# Reshaping an antibody interface against a YwbE family protein

The target, a YwbE family protein: MNEGNNRVNIKVGLNVGVVLKHDQRSGKITRGIVKRILTNSSHHPHGIKVELENGQVGRVKEIHFGKTIRNSRN

The starting antibody Fv: VH: EVQLLESGGGLVQPGGSLRLSCAASGFTEEPVEDSWVRQAPGKGLEWVSAIVGNEGDAYYADSVKGRFTISRDNSKNTLYLQMNSLRDEDTAVYYCAKETYPEPFILRIDWGQGTLVTVSS VL: DIQMTQSPSSLSASVGDRVTITCQASQDIDDDLNWYQQRPGKAPKLLIFEATSLETGVPSRFSGSGSGTDFTFTISSLQPEDIATYYCQQDWEYPETFGQGTKLEIK

Backbone model:
Amino acid sequence: MNEGNNRVNIKVGLNVGVVLKHDQRSGKITRGIVKRILTNSSHHPHGIKVELENGQVGRVKEIHFGKTIRNSRN
Amino acid sequence: EVQLLESGGGLVQPGGSLRLSCAASGFTEEPVEDSWVRQAPGKGLEWVSAIVGNEGDAYYADSVKGRFTISRDNSKNTLYLQMNSLRDEDTAVYYCAKETYPEPFILRIDWGQGTLVTVSS
Amino acid sequence: DIQMTQSPSSLSASVGDRVTITCQASQDIDDDLNWYQQRPGKAPKLLIFEATSLETGVPSRFSGSGSGTDFTFTISSLQPEDIATYYCQQDWEYPETFGQGTKLEIK
Repeated sequence: MNEGNNRVNIKVGLNVGVVLKHDQRSGKITRGIVKRILTNSSHHPHGIKVELENGQVGRVKEIHFGKTIRNSRN
Repeated sequence: EVQLLESGGGLVQPGGSLRLSCAASGFTEEPVEDSWVRQAPGKGLEWVSAIVGNEGDAYYADSVKGRFTISRDNSKNTLYLQMNSLRDEDTAVYYCAKETYPEPFILRIDWGQGTLVTVSS
Repeated sequence: DIQMTQSPSSLSASVGDRVTITCQASQDIDDDLNWYQQRPGKAPKLLIFEATSLETGVPSRFSGSGSGTDFTFTISSLQPEDIATYYCQQDWEYPETFGQGTKLEIK
């Protein structure tokens, strides 16, 4: 199961890889930082929809569990 | 109260150009997506173009690709559609639409009333 | 491009009837399906997003169901003001294609 399918795994500031609407057929991954979570349900079979800080919108396919800027501040 | 007001439609000959504007007011949230949708007389709705993200990534229907350009000026809260090399089949009412999330998980899509573009000899 | 096929193309019903309109996508679009109402001479109005979610202020007699490729729009008790053309639209990918529309008349 894709970890990005469950809203509990996603929070603002998380580094994620998303598939943009334009890239649905290719499956190309775009990386970015979550600005807003747009999916209401706790689970979505093709990924939770998010807005990235650059304003792009896509469904989460990868979660990069490395430290965020906030985590590096202690 | 949100409002979208299209302008710039009119009568034009084939091969001509028009620039449509959509002035937005009353929005409390930044739009996730701005778009143009058209409707030929007596026909259904046809998606034309969308612009998303801070960099203004633009997408087009194949029927208009290379001829139309979507853009926006955030300082004026205005969306544009530059239409070049117009054809008879571009005759339609052109609507702008704005997609926002004013509350968590509450989608809202607001539409203008449309502006008529007539392409005729 | 994803083709959206609505059925029926038109229908006539009496006030109080249950009305059902279907929409079929040419590929799996998950729940990325919107339903619009367009009254004559007016701009489209979003009624339902994400296949089942009612837009704010939309009467509860309107509902949507389905996921994947097969979607249904229902008016539980038809009212005179529901005379309109109804469109489904996928927003899974660009271009965000519409169905051809269903014209609803009151008999």

The prefixes H: and L: mark heavy- and light-chain residues, and unprefixed residues belong to the target. Numbering runs sequentially along each chain.

The site combines basic residues (Lys21, Arg25, Arg36, Lys49, Arg59), polar ones (Gln24, His44, His46, Gln56) and nonpolar strand residues (Ile37, Leu38, Val57). All structures and binding effects here come from computation, without any laboratory measurement. Each mutant is compared with the parent sequence, the best design so far.

## 1. H:Glu29Tyr/H:Phe105Tyr

This pair is predicted to leave binding about unchanged and is not kept. H:Tyr105 lies against Arg7 and Ile37 through Asn40, just as phenylalanine does. H:Tyr29 loses a marginal contact with Arg36, while L:Asp1 gains a salt bridge to Arg25.

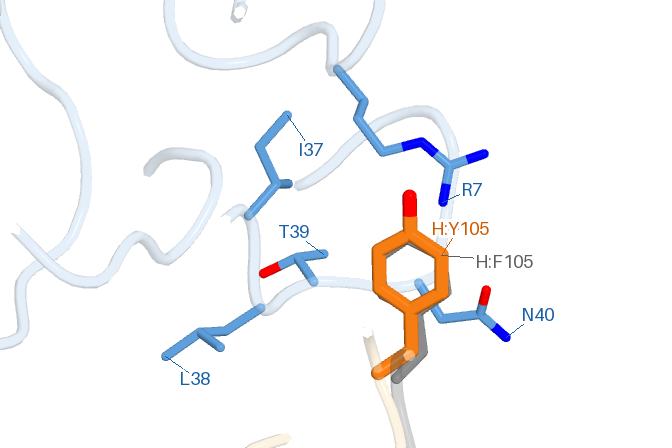
H:Phe105Tyr beside Arg7 and Ile37 through Asn40, with the old side chain gray, the new one orange and target residues blue. Dashes in these pictures mark polar contacts in a single prediction; a bond that most other predictions lack is treated as absent in the text.

## 2. H:Phe105Tyr/L:Asp31Arg

These substitutions are predicted to weaken binding greatly. L:Asp31 hydrogen-bonds to His44 and pairs with Arg59 in the parent, but the mutant cannot be placed reliably. Since H:Tyr105 is tolerated in mutant 1, repulsion between the new arginine and Arg59 is the likelier cause.

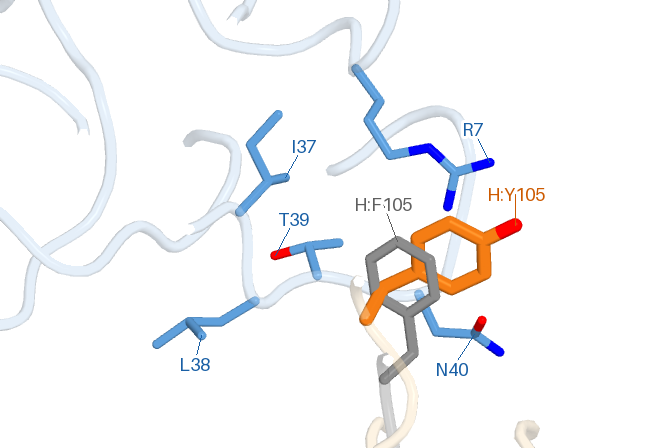
H:Phe105Tyr with Arg7, Leu38 and Asn40.

## 3. L:Asp30Tyr/L:Glu96Tyr

The two tyrosines are predicted to be damaging. They replace an aspartate touching His44 and His46 and a glutamate paired with Lys21. The mutant's binding geometry is uncertain, and either lost charge or added bulk could be responsible.

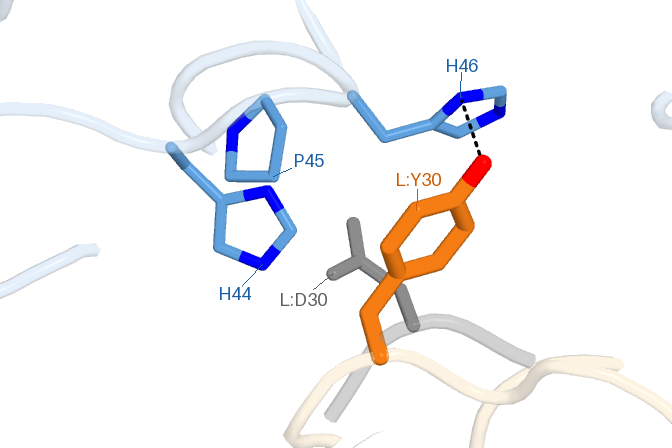
L:Asp30Tyr near His44, Pro45 and His46.

## 4. H:Glu29Gly

Glycine here is predicted to weaken binding sharply, and no dependable complex emerges. The glutamate only grazes Arg36, so contacts do not explain the loss. Given that tyrosine is tolerated in mutant 1, glycine's flexibility may unsettle CDR-H1.

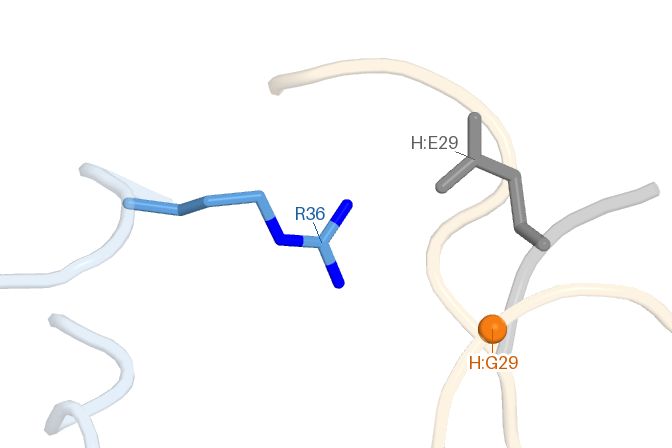
H:Glu29Gly beside Arg36.

## 5. H:Phe105Pro

Proline is predicted to strengthen binding and enters the parent sequence. It retains contact with Leu38, Thr39 and Asn40 but gives up Arg7 and Ile37, and L:Asp30 stops resting against His44. Proline restricts the backbone, so a steadier CDR-H3 may outweigh the smaller footprint.

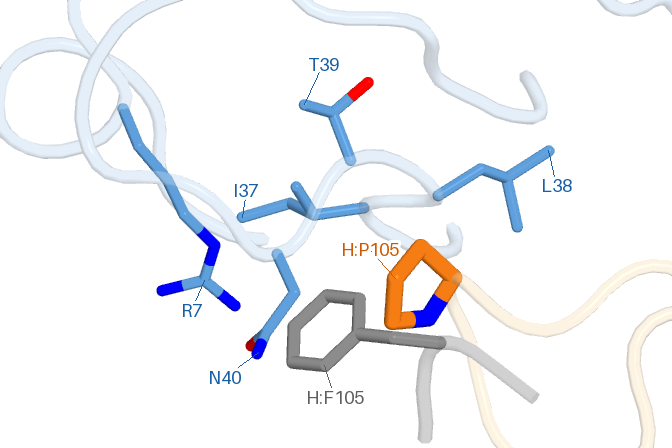
H:Phe105Pro with Arg7 and Ile37 through Asn40.

## 6. L:Tyr94Asn

Predicted binding hardly moves, so tyrosine stays. Asparagine trades the ring's contact with Lys21 for one with His22, and a new salt bridge from L:Asp91 to Lys21 may compensate.

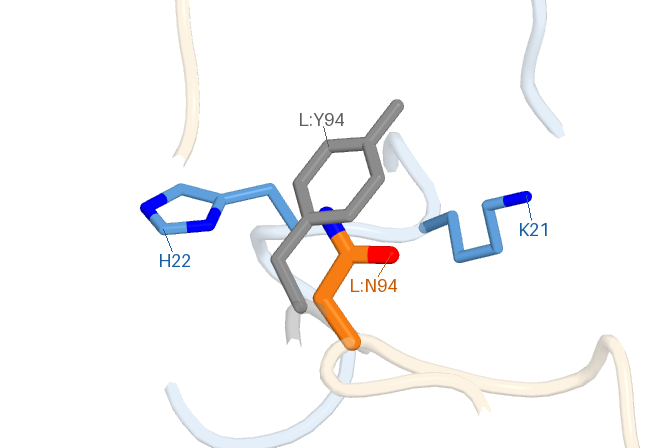
L:Tyr94Asn near Lys21 and His22.

## 7. H:Pro105Ala

Alanine is predicted to weaken binding. It still touches Asn40 and adds a backbone hydrogen bond with Ile37, but loses Leu38 and Thr39. The new bond apparently cannot replace proline's fit or rigidity.

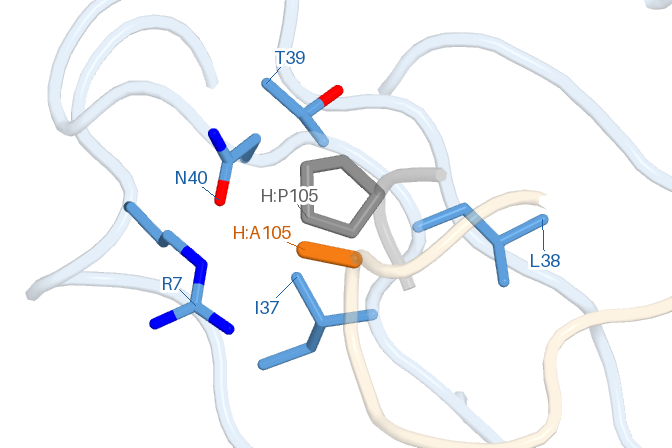
H:Pro105Ala alongside Ile37, Leu38, Thr39 and Asn40.

## 8. H:Pro104Glu

This substitution is predicted to be damaging. Where proline skims Arg36 through Leu38, glutamate presses against Arg36 and Ile37 and hydrogen-bonds to the latter's backbone. However, packing against Val57, Gln24 and Lys21 is lost elsewhere, suggesting that the local gain disturbs the wider fit.

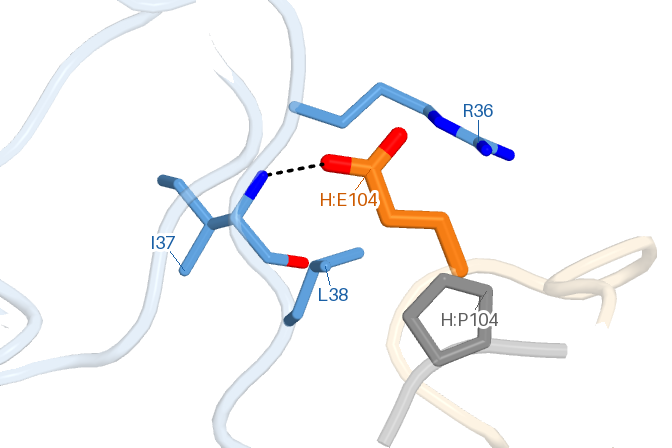
H:Pro104Glu with Arg36, Ile37 and Leu38.

## 9. L:Asp30Ser

Serine is predicted to be advantageous and is carried forward. It stays against His46 without aspartate's hydrogen bond. The benefit may be indirect, as H:Glu103 gains a salt bridge to Arg36 and H:Val32 reaches Glu51.

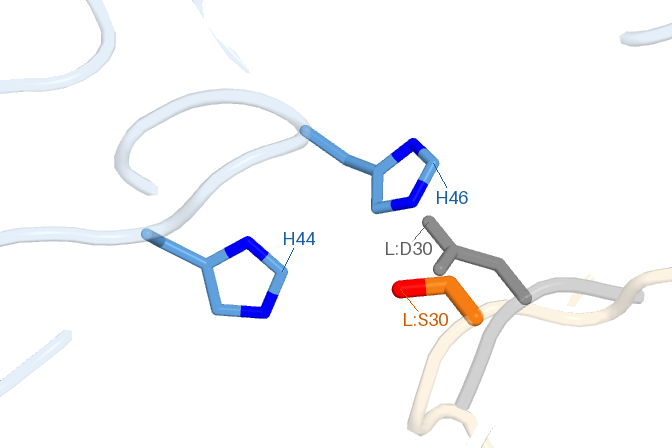
L:Asp30Ser beside His44 and His46.

## 10. H:Val52Thr/L:Trp92Tyr

Together these are predicted to strengthen binding, and both join the parent sequence. H:Thr52 offers Gln56 a hydrogen bond where the similarly sized valine has no stable contact. L:Tyr92 preserves tryptophan's packing and backbone bond with Gln24 and adds another hydrogen bond to it. Either new hydroxyl could help, although H:Val32 loses Glu51.

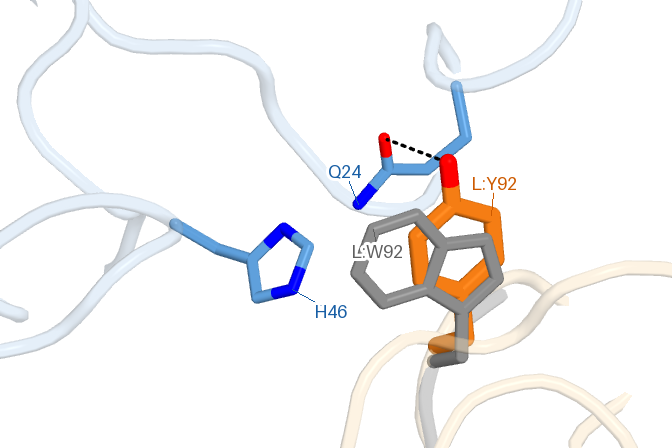
L:Trp92Tyr with Gln24 and His46.

## 11. H:Val32Leu

Leucine is predicted to be tolerated, without a gain, and is not adopted. The longer side chain keeps Val57 and also reaches Glu51, a contact that seems to add little.

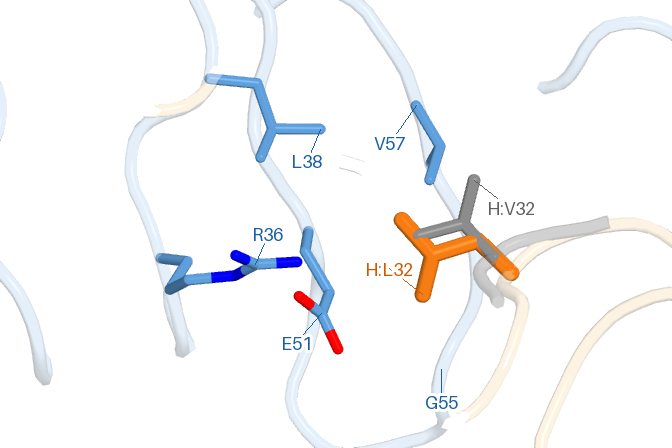
H:Val32Leu among Leu38, Glu51 and Val57.

## 12. H:Val32Tyr/L:Glu93Asp

Binding is predicted to weaken severely, and the complex cannot be modelled with confidence. Tyrosine may crowd the space valine occupies beside Val57. Alternatively, the shorter aspartate may miss glutamate's contact with Gln24 and salt bridge to Arg25.

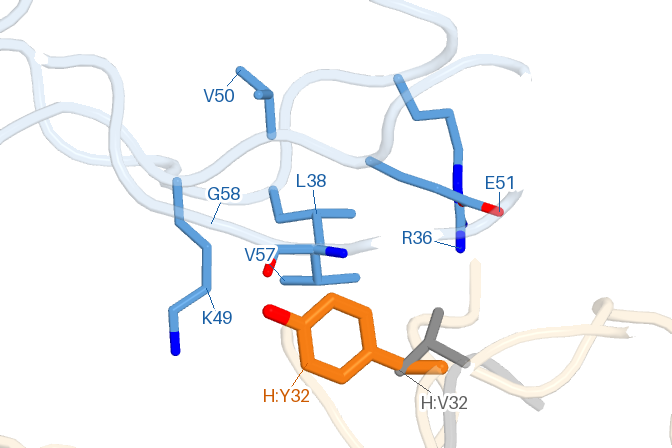
H:Val32Tyr laid onto the parent's pose, near Leu38, Glu51 and Val57.

## 13. H:Tyr101Pro/H:Pro105Arg

This combination is predicted to be highly damaging. H:Pro101 touches Arg36 and Leu38 but loses tyrosine's backbone hydrogen bond to Arg36. H:Arg105 abandons Leu38 and Asn40, perhaps because a positive charge suits this basic surface poorly. New bonds from H:Glu30 to Lys35 and Arg36 come alongside lost links to Gln56, Val57 and Arg59.

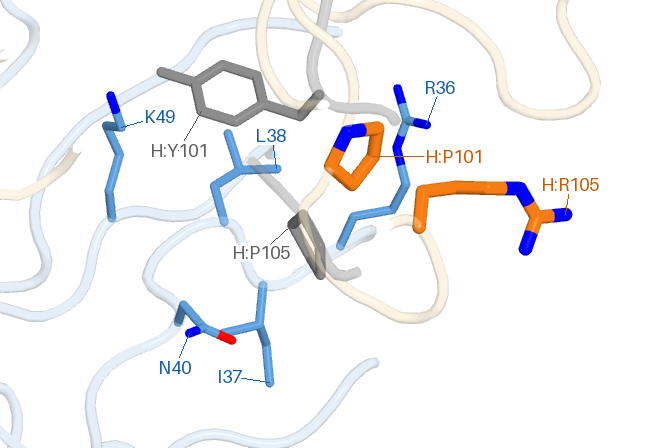
H:Tyr101Pro/H:Pro105Arg with Arg36, Leu38, Asn40 and Lys49.

## 14. H:Ile106Thr/L:Ser30Asp

The pair is predicted to be advantageous, giving a new parent sequence. H:Thr106 drops a faint contact with Asn40, and H:Pro105 loses its backbone bond there. The restored L:Asp30 touches His46 without the hydrogen bond serine makes in the preceding parent. These contacts leave the gain unexplained.

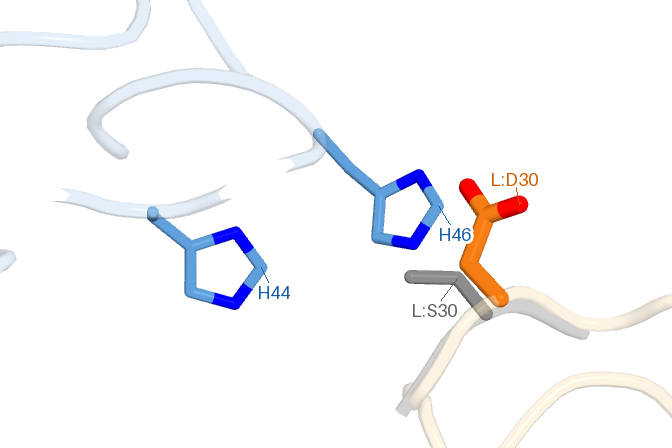
L:Ser30Asp next to His44 and His46.

## 15. H:Tyr101Met

Methionine is predicted to weaken binding greatly, leaving no reliable bound structure. The parent's tyrosine lies against Leu38 and Lys49, hydrogen-bonds to Lys49 and holds Arg36 through its backbone. A flexible side chain without a ring or hydroxyl probably cannot support that arrangement.

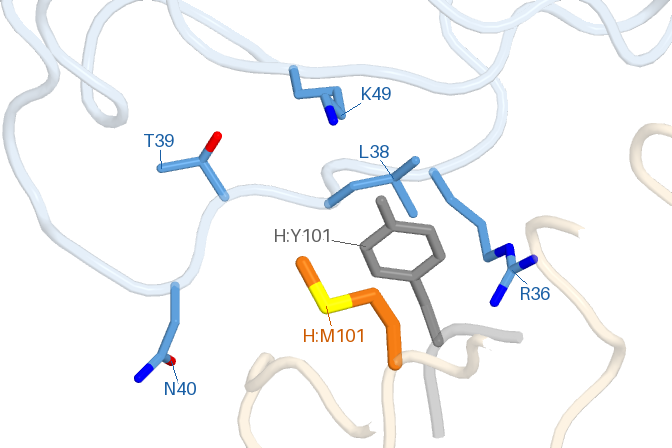
H:Tyr101Met among Arg36, Leu38 and Lys49.

## 16. H:Glu33Ile/H:Pro105Gly

A large loss of binding is predicted. H:Ile33 forfeits the salt bridge to Lys21 and merely brushes Val57, while H:Gly105 exchanges Leu38 contact for a backbone bond with Ile37. The antibody shifts on the target, plausibly because it loses both a charged anchor and loop stiffness.

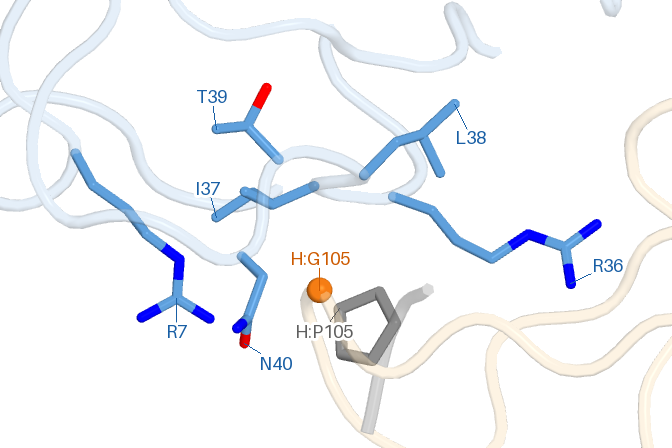
H:Pro105Gly near Arg36, Ile37 and Leu38.

## 17. H:Thr52Ile/H:Pro105Tyr

These larger residues are predicted to be severely damaging. H:Ile52 meets Val57 instead of grazing Gln56, and H:Tyr105 only skims the surface where proline rests on Leu38. Bonds from H:Tyr101 and H:Glu103 to Arg36 disappear, as does one from H:Asn54 to the target's Asn54, suggesting that the disturbance spreads along both loops.

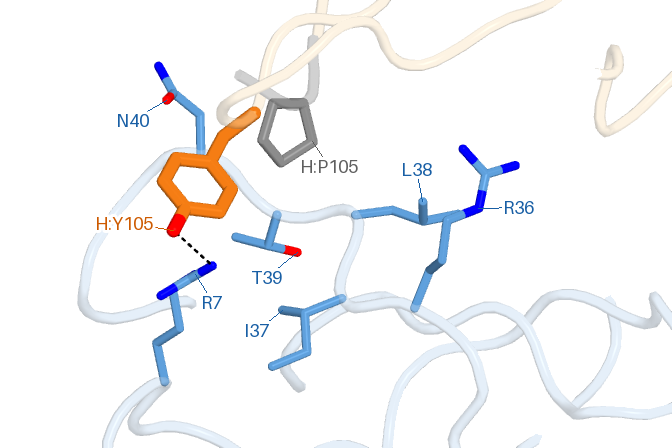
H:Pro105Tyr with Arg7 and Arg36 through Asn40.

## What the target wants from a binder

The best design is mutant 14, predicted to bind far more strongly than the start. It carries H:Val52Thr/H:Phe105Pro/H:Ile106Thr/L:Trp92Tyr, with L:Asp30 back in place.

Its sequence: VH: EVQLLESGGGLVQPGGSLRLSCAASGFTEEPVEDSWVRQAPGKGLEWVSAITGNEGDAYYADSVKGRFTISRDNSKNTLYLQMNSLRDEDTAVYYCAKETYPEPPTLRIDWGQGTLVTVSS VL: DIQMTQSPSSLSASVGDRVTITCQASQDIDDDLNWYQQRPGKAPKLLIFEATSLETGVPSRFSGSGSGTDFTFTISSLQPEDIATYYCQQDYEYPETFGQGTKLEIK

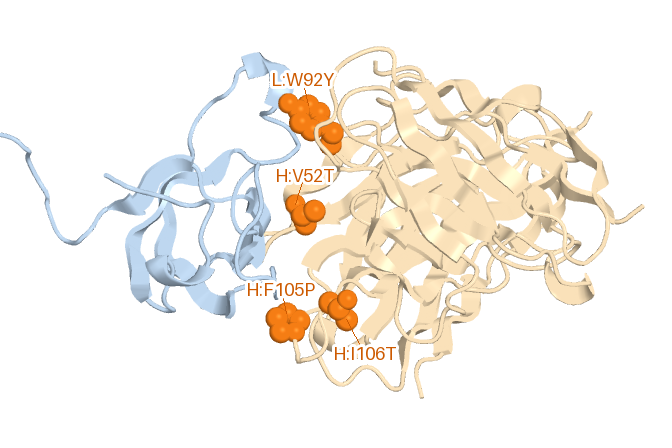
The final complex, with the target pale blue, the antibody pale orange and side chains that differ from the start as orange spheres.

The predictions favor acidic side chains facing the target's positive charges. H:Glu33 and L:Glu96 pair with Lys21, H:Glu29 and H:Glu103 with Arg36, and L:Asp1 and L:Glu93 with Arg25. L:Asp31, L:Asp32 and L:Glu50 all engage Arg59.

Around Leu38, they favor the ring and hydroxyl of H:Tyr101, together with the compact, rigid H:Pro104 and H:Pro105. Val57 suits a modest aliphatic partner, H:Val32 or H:Leu32. Polar parts of the site take hydrogen bonds from H:Asn54, H:Asp57, H:Tyr59 and L:Tyr92. Support for L:Tyr92, H:Thr52 and H:Thr106 comes only from paired substitutions, so their separate contributions are unknown.

The predictions argue against replacing H:Tyr101 or either of those prolines, and against glycine in place of H:Glu29. Paired mutants also suggest avoiding a positive charge opposite Arg59, removal of the acids facing Lys21, and a bulky ring in place of H:Val32. Extra contacts alone do not ensure better predicted binding, so judge each substitution by its effect on the whole interface.